# Fitting an antibody Fv to a Bacillales methyltransferase

A phenylalanine on a β-strand marks the binding site on this target, a methyltransferase from Bacillales, or possibly one domain of it. Beside it runs a helix bearing hydrophobic side chains and two adjacent glutamates.

Target sequence: MARKISLYVDVPAVGQTLNFLVPGSMKVGNIIDLIVKIIHEEFHGIQAKKRGLMLVDTKNKVILNKNFNCLELDIHDGSNLMLM

Starting antibody Fv: VH: DVQLQESGPGLVKPSQSLSLTCSVTGYSSNSDIYWSWIRQFPGNKLEWMGYINAGGSTKFNPSLKSRFSITRDTSKNQFFLKLNSVTTEDTATYYCTRHMEFYPRSFFWGQGTSVTVSS VL: DIQLTQTTSSLSASLGDRVTISCRASQDIYKSLNWYQQKPDGTVKLLIYYASNLKSGVPSRFTASGSGRDYSLAISNLEQEDIATYFCQQFDNYPFTFGGGTKLEIK

Here is the predicted structure of the unmutated complex.
């Protein structure tokens, strides 16, 4: 099993940076779905977009491909991302 | 907000079964949620007893062997502890808890309910 | 099972002091560690998640750090409301396990 990777994801829709600990083998698309579910659970009254969301590596200004996982995209522990 | 409330008998006789209910109020998506029991013995030692997840899968602390089970009633937002063949060593405060997988800040505890096992 | 050791079971300190509570794991837990405050009435509150992140609503005088096997919680400028028992908990592997607790008293 791939080791879990800590992500710090800026979520402008809720005005916060959220911390997640996900398997390095989890596809970016599934990470996006997870974050949407957590936003819905934790931030009542805020409507997250249901489609068109992307995870962005803001340091390198790269949109992360939804079909790849963090290991394949060379995303490391403690990476700062943005959900937009 | 999510709230967790334990209920059940405070006194159980040795060799009987302990049954407790955790009632969940507030919003819950049911997805990726883990519902757990934790107990605290006299002297403050904490023991994680096990979980039931949104798919109905369970995992138990091996220390409880086959005495322990967790079930749920999704229509009532409740989950249940059953501990068979209790002894005085099962005297503890029992907490129900929840967390979401992959989201460390999601850990949340109920109020706790005191259970004494005594003849 | 992963053992967590809080070597100090009891601390006595004065208002305004800074105290540090240690938690050592029997193996690397990759920062998968939470800190809890248990008040005398038995209520349990998450203070710190994933080794160093402050839960919303917790005063900034609570800080925490650590990696590998060694973790610590620091409380600055102690206040009366900080009278409690503090537990570390690992969530790296099942069964989840807890430190033995550190009871903080204000003299």
């Amino acid at each position: 099993m791939a080791r879990k990777i800590s992500l710090y994801v800026d979520v402008p829709a809720v005005g916060q940076t959220l911390n997640f600990l996900v398997p390095g083998s989890m596809k970016v698309g599934n990470i996006i779905d997870l974050i949407v579910k957590i936003i819905h659970e934790e931030f009542h009254g805020i409507q997250a977009k249901k489609r068109g969301l992307m995870l962005v590596d803001t340091k390198n200004k790269v949109i992360l491909n939804k079909n790849f996982n963090c290991l394949e995209l060379d995303i490391h522990d403690g990476s700062n991302l943005m959900l937009m | 907000d999510v709230q967790l409330q334990e209920s059940g008998p405070g006194l159980v006789k040795p060799s009987q079964s302990l049954s407790l209910t955790c009632s969940v109020t507030g919003y819950s998506s049911n997805s990726d949620i883990y519902w757990s029991w934790i107990r605290q013995f006299p002297g403050n030692k904490l023991e994680w007893m096990g979980y039931i997840n949104a798919g109905g899968s369970t995992k138990f602390n091996p220390s409880l062997k086959s005495r322990f089970s967790i079930t749920r009633d999704t229509s009532k937002n409740q989950f249940f502890l059953k501990l068979n063949s209790v002894t005085t060593e099962d005297t503890a405060t029992y907490y129900c808890t929840r967390h979401m997988e992959f989201y460390p800040r999601s850990f949340f505890w109920g109020q706790g309910t005191s259970v004494t096992v005594s003849s | 099972d992963i053992q967590l050791t809080q070597t100090t079971s009891s601390l006595s300190a004065s208002l305004g002091d800074r105290v540090t509570i240690s938690c050592r794991a029997s193996q690397d837990i990759y920062k998968s560690l939470n800190w809890y405050q248990q008040k005398p009435d038995g209520t349990v509150k998450l203070l710190i998640y994933y080794a160093s992140n402050l839960k919303s609503g917790v005063p900034s005088r609570f800080t925490a750090s650590g990696s590998g096997r060694d973790y610590s919680l620091a409380i600055s400028n102690l206040e009366q409301e900080d009278i409690a028992t503090y537990f570390c908990q690992q969530f790296d592997n099942y069964p989840f396990t807890f430190g033995g607790g550190t009871k903080l008293e204000i003299k």

All structures are computed, and each mutation's effect is inferred from the predicted interface, not measured. Numbering is sequential along each chain. Binder residues are marked VH or VL, and unmarked residues belong to the target. Each trial is compared with the working design, the best sequence up to that point.

## Trial 1: VH E101F

Following VH E101F, the binder is predicted to bind far less tightly. VH Glu101, in CDR-H3, only grazes Leu34, and the phenylalanine variant cannot be placed reliably on the target. The loop may not accommodate a bulky ring here, but the contacts cannot establish a cause. Glutamate stays.

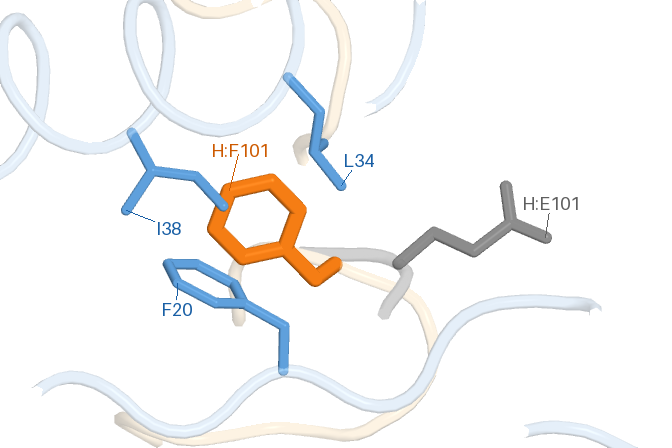
VH E101F, laid onto the earlier design's pose, with the old side chain gray, the new one orange, and target Phe20, Leu34 and Ile38 blue. Dashes in these pictures mark polar contacts in a single prediction; a bond that most other predictions lack is treated as absent in the text.

## Trial 2: VH Y103L

The mutation is VH Y103L, and the predicted outcome is a decline in binding. In CDR-H3, VH Tyr103 rests against Phe20, Ile38 and Glu42 and hydrogen-bonds to that glutamate. Leucine keeps only Phe20 and Ile38, while neighboring VH Phe102 loses its packing against Leu21 and Val22. A short, branched side chain probably fills the space between strand and helix less well than a ring. Tyrosine is retained.

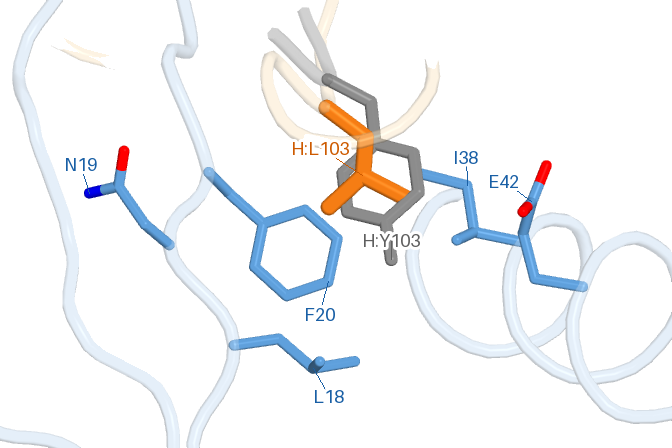
VH Y103L beside target Phe20, Ile38 and Glu42.

## Trial 3: VH D32Y

With VH D32Y, the modelled association seems to improve. VH Asp32, in CDR-H1, scarcely reaches Leu34 and Lys37, whereas tyrosine lies against both. Its ring plausibly suits the leucine and the hydrocarbon stem of the lysine better than a short carboxylate does.

Nearby, VH Ile33 meets Glu41, and Glu42 exchanges its bonds with VH Tyr103 and VH Arg105 for a salt bridge to VH Arg98 and a hydrogen bond to VH Ser106. This variant becomes the working design.

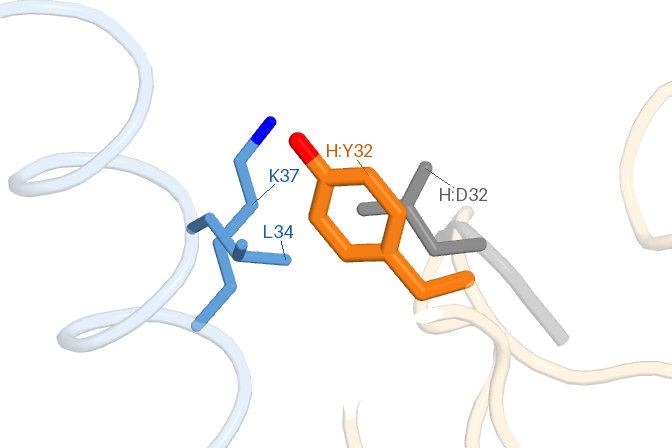
VH D32Y beside target Leu34 and Lys37.

## Trial 4: VH Y103L

In this new background, VH Y103L is predicted to be strongly affinity-reducing. Leucine touches Phe20, Ile38 and Glu42 just as tyrosine does, so the contact partners do not explain the drop. Because VH Tyr103 has no hydrogen bond to Glu42 left to lose, the ring's size and flat shape are the likelier reason. The mutation is discarded.

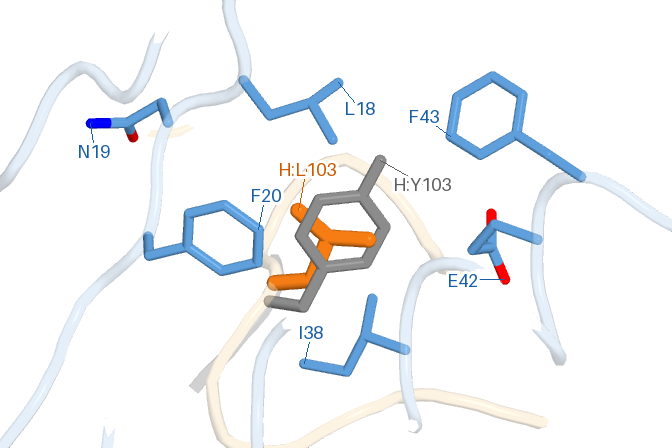
VH Y103L among target Leu18, Phe20, Ile38, Glu42 and Phe43.

## Trial 5: VH Y103F/VL Y50S

Following VH Y103F/VL Y50S, the binder is expected to bind more tightly. VH Phe103 keeps the ring against Phe20, Ile38 and Glu42, suggesting that the hydroxyl is dispensable. In CDR-L2, VL Tyr50 covers Ser6 and Leu21, while the smaller serine hydrogen-bonds to Asn19 instead.

VL Lys31 gains a salt bridge to Asp77 and VL Asp92 a backbone hydrogen bond to Lys4, although VH Phe102 loses its packing against Lys4. Both mutations are carried forward, and neither can be credited alone.

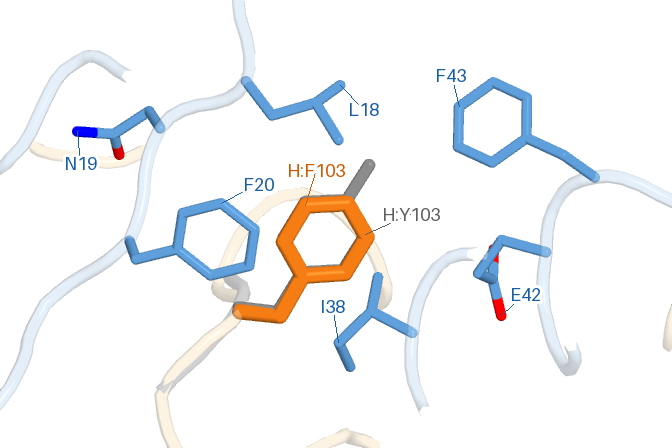
VH Y103F among target Leu18, Phe20, Ile38, Glu42 and Phe43.

## Trial 6: VL N93D

VL N93D is introduced, and the computed outcome is essentially no change in binding. VL Asn93, in CDR-L3, merely brushes Met1, and aspartate finds no consistent partner. The added charge probably sits too far out to matter, and asparagine stays.

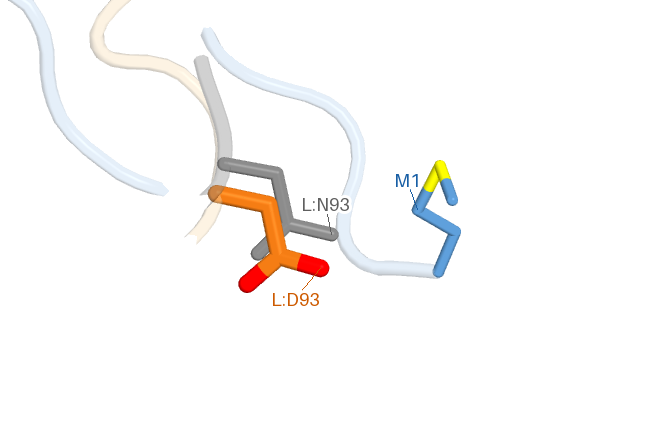
VL N93D near target Met1.

## Trial 7: VH F103G

With VH F103G, the predicted association seems to deteriorate sharply. Glycine removes the ring that lies against Phe20, Ile38 and Glu42, and no dependable binding arrangement emerges. Lost packing would agree with the leucine results, and glycine may also loosen the loop. The working design keeps phenylalanine.

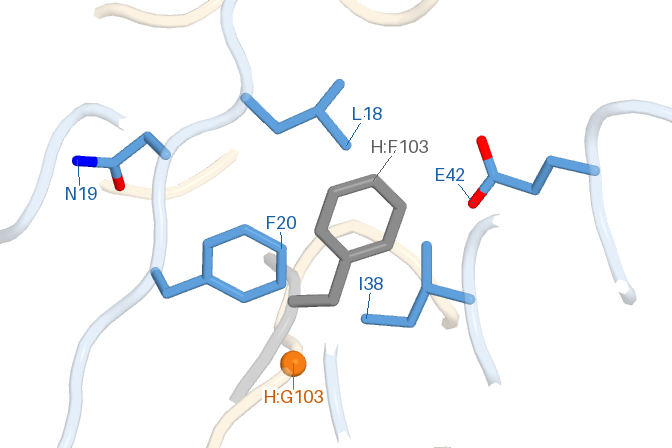
VH F103G beside target Phe20, Ile38 and Glu42.

## Trial 8: VL N53Y

VL N53Y is predicted to be roughly affinity-neutral. In CDR-L2, VL Asn53 both touches and hydrogen-bonds to Tyr8. Tyrosine gives up the bond but spreads across Tyr8 and Asn19, so broader packing may offset the lost polar interaction. The mutation is not adopted.

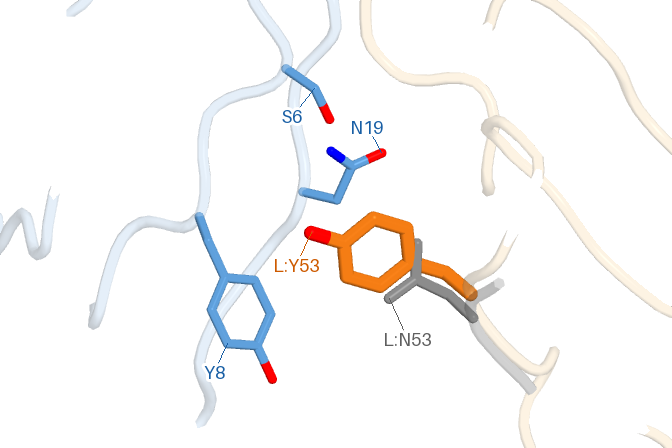
VL N53Y beside target Ser6, Tyr8 and Asn19.

## Trial 9: VH R98L

Following VH R98L, the binder is predicted to bind less tightly. VH Arg98, at the base of CDR-H3, forms salt bridges with Glu41 and Glu42, while leucine makes no lasting contact. VH Tyr27 picks up these glutamates, but VH Ile33 and VH Met100 lose Glu41, and VH Asn30 loses its hydrogen bond to the Lys37 backbone. This acidic stretch of helix appears to prefer a long, positively charged partner, and arginine stays.

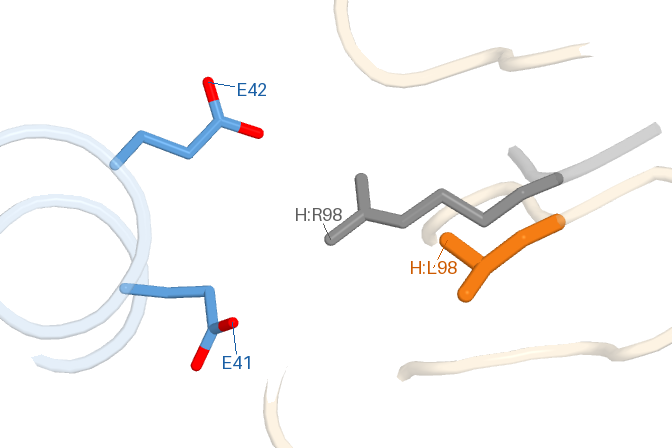
VH R98L near target Glu41 and Glu42.

## Trial 10: VL S32Y

The mutation is VL S32Y, and predicted binding declines. VL Ser32, in CDR-L1, lightly touches Lys4 and Leu21. Tyrosine hydrogen-bonds to the Lys4 backbone and leans on Leu21, and VH Phe102 regains Lys4.

However, the salt bridge from VL Lys31 to Asp77 disappears, along with the bond from VL Asp92 to Lys4 and the packing of VH Met100 against Ile38. The larger side chain may disrupt more than it adds, and serine is retained.

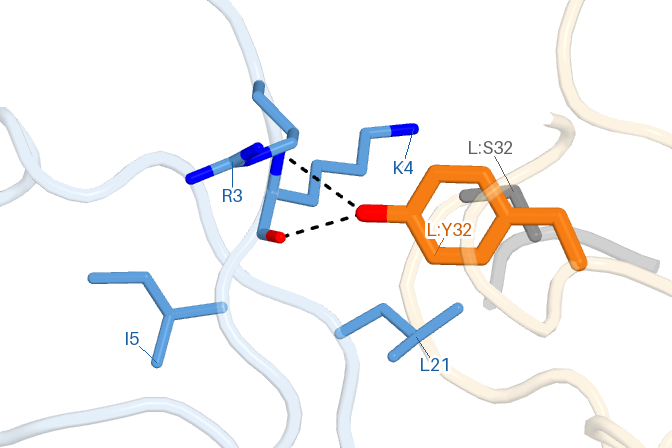
VL S32Y beside target Arg3, Lys4, Ile5 and Leu21.

## Trial 11: VH M100N

With VH M100N, the modelled association seems to improve. VH Met100, in CDR-H3, presses against Ile38, Glu41 and Glu42, which asparagine hardly reaches. VH Tyr32 now meets Ile38 and hydrogen-bonds to Glu41, and VH Glu101 settles against Lys4. Meanwhile, VH Asn30 loses its bond to the Lys37 backbone, and VH Phe102 its packing against Leu21 and Val22.

A smaller polar residue may suit the acidic surroundings and make room for VH Tyr32, though the mixed changes leave this uncertain. The mutation joins the working design.

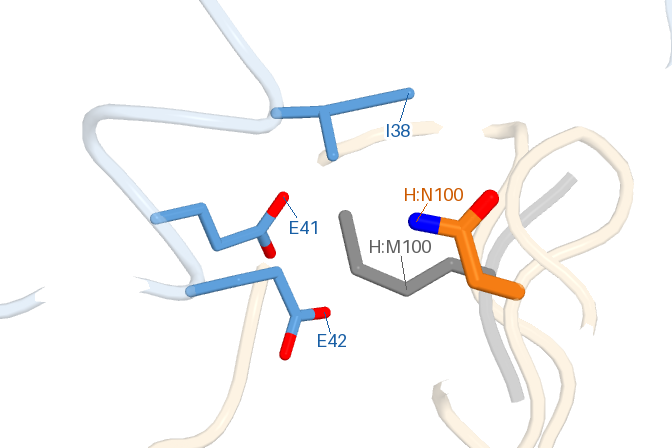
VH M100N beside target Ile38, Glu41 and Glu42.

## Trial 12: VL S52A

VL S52A is computed to be about affinity-neutral. Neither serine nor alanine at this CDR-L2 position engages the target consistently, so the hydroxyl probably contributes little to the interface. Serine stays.

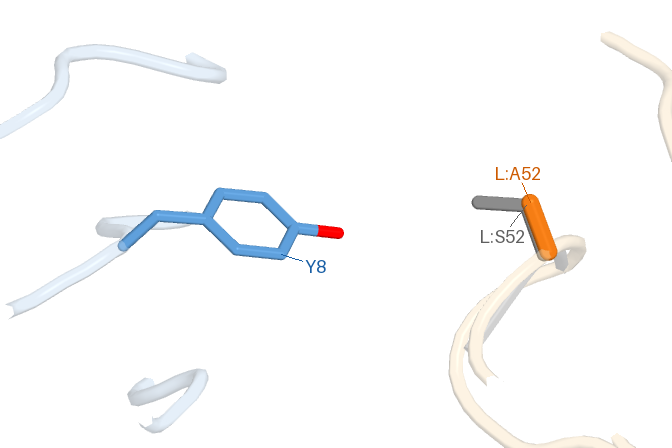
VL S52A shown with target Tyr8.

## Trial 13: VH F103W/VL F91P

Following VH F103W/VL F91P, the binder is expected to bind far less tightly. VH Phe103 by now nestles among Leu18, Phe20, Ile38, Glu42 and Phe43, and tryptophan keeps all but Leu18. In CDR-L3, proline removes the contact of VL Phe91 with Leu21.

VH Pro104 gains Asn19, but VH Arg98 loses its salt bridge to Glu41, VH Arg105 its packing against Phe43, and VH Ser106 its bond to Glu42. An oversized indole, the proline substitution or both could be responsible. Neither mutation is kept.

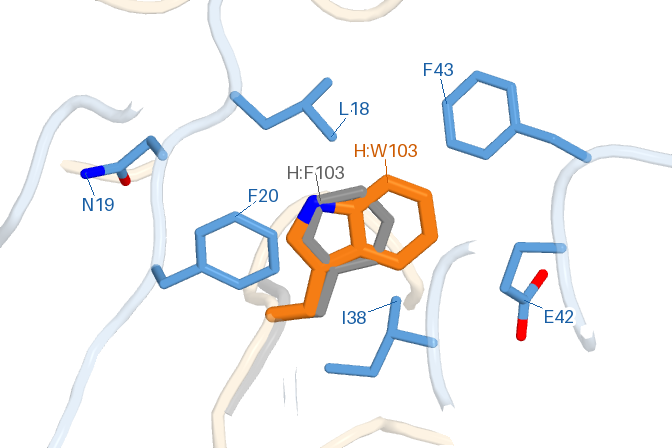
VH F103W among target Leu18, Phe20, Ile38, Glu42 and Phe43.

## Trial 14: VH Y32R/S106D

VH Y32R/S106D is introduced, and the predicted outcome is a steep decline in binding. Arginine preserves the contact of VH Tyr32 with Leu34, but not its packing against Ile38 or its hydrogen bond to Glu41. In CDR-H3, aspartate replaces the bond from VH Ser106 to Glu42 with a negative charge close to that glutamate.

Glu41 also loses its bonds to VH Ser28 and VH Arg98, and VH Glu101 no longer rests against Lys4. Repulsion and lost packing are both plausible causes, but their shares cannot be separated. The pair is discarded.

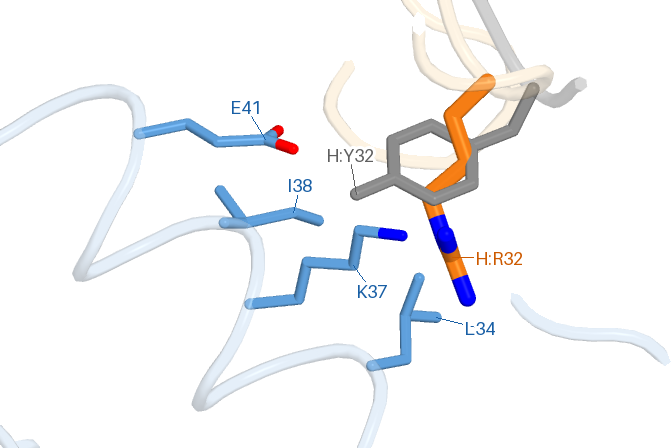
VH Y32R beside target Leu34, Lys37, Ile38 and Glu41.

## Trial 15: VH N30S

With VH N30S, the modelled association seems to hold. VH Asn30, in CDR-H1, now only skims Lys37 and Glu41. Serine hydrogen-bonds to Glu41 while VH Arg98 loses its salt bridge there, perhaps an even exchange. The working design is unchanged.

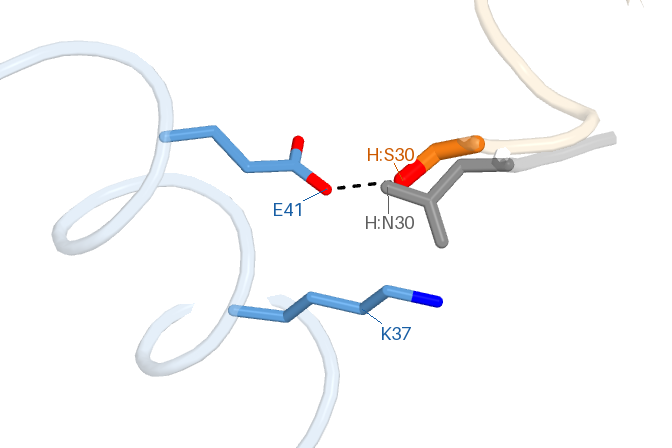
VH N30S beside target Lys37 and Glu41.

## Trial 16: VH F102Y/VL Y49F

VH F102Y/VL Y49F is predicted to be roughly affinity-neutral. Either ring at VH position 102 lies against Lys4, Pro23, Met26 and Leu34, and the main-chain hydrogen bond with Leu21 persists. In the framework, VL Phe49 sits against Asn19, which the tyrosine only grazes. Both swaps preserve an aromatic ring, which may explain the tolerance. Neither is carried forward.

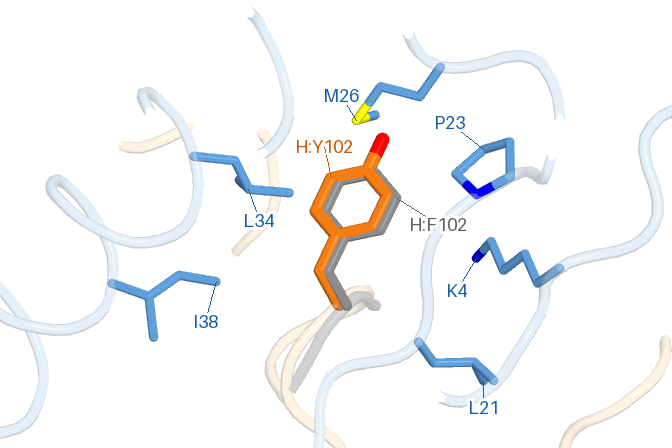
VH F102Y among target Lys4, Leu21, Pro23, Met26 and Leu34.

## The resulting design

The best design overall carries VH D32Y/M100N/Y103F and VL Y50S. Its interface is confidently modelled, and it is predicted to bind far better than the starting Fv.

Final sequence: VH: DVQLQESGPGLVKPSQSLSLTCSVTGYSSNSYIYWSWIRQFPGNKLEWMGYINAGGSTKFNPSLKSRFSITRDTSKNQFFLKLNSVTTEDTATYYCTRHNEFFPRSFFWGQGTSVTVSS VL: DIQLTQTTSSLSASLGDRVTISCRASQDIYKSLNWYQQKPDGTVKLLIYSASNLKSGVPSRFTASGSGRDYSLAISNLEQEDIATYFCQQFDNYPFTFGGGTKLEIK

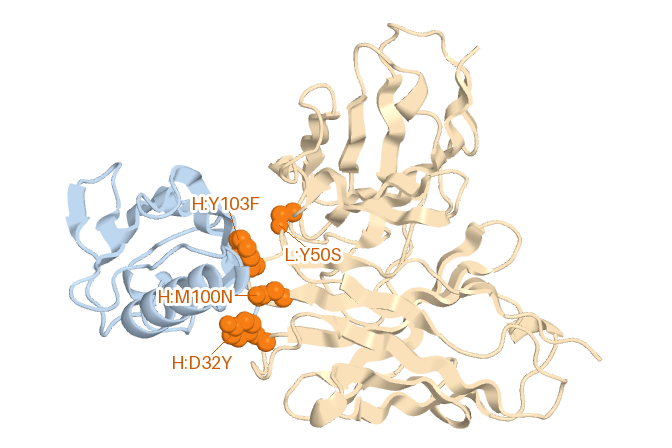
The final complex, with the target pale blue, the binder pale orange and side chains that differ from the start as orange spheres.

## What this target wants from a binder

The predictions favor an aromatic CDR-H3 core. VH Phe103 fits among Leu18, Phe20, Ile38, Glu42 and Phe43, while phenylalanine or tyrosine at VH position 102 covers Pro23, Met26 and Leu34 and pairs its backbone with Leu21. VH Pro104 and VL Phe91 also lie against Leu21.

Along the helix, the favored partners are tyrosine at VH position 32, a positive charge at VH Arg98, a neutral hydrogen-bonding group at VH Ser106, and asparagine over methionine at VH position 100. Elsewhere in the final model, VH Glu101 and VL Asp92 pair with Lys4 and Arg3, respectively, and VL Ser50 bonds to Asn19.

The predictions disfavor leucine or glycine at VH position 103, leucine at VH position 98, phenylalanine at VH position 101 and tyrosine at VL position 32. VH F103W/VL F91P and VH Y32R/S106D are disfavored as pairs. A new contact seems worth pursuing only when it outweighs the interactions it displaces.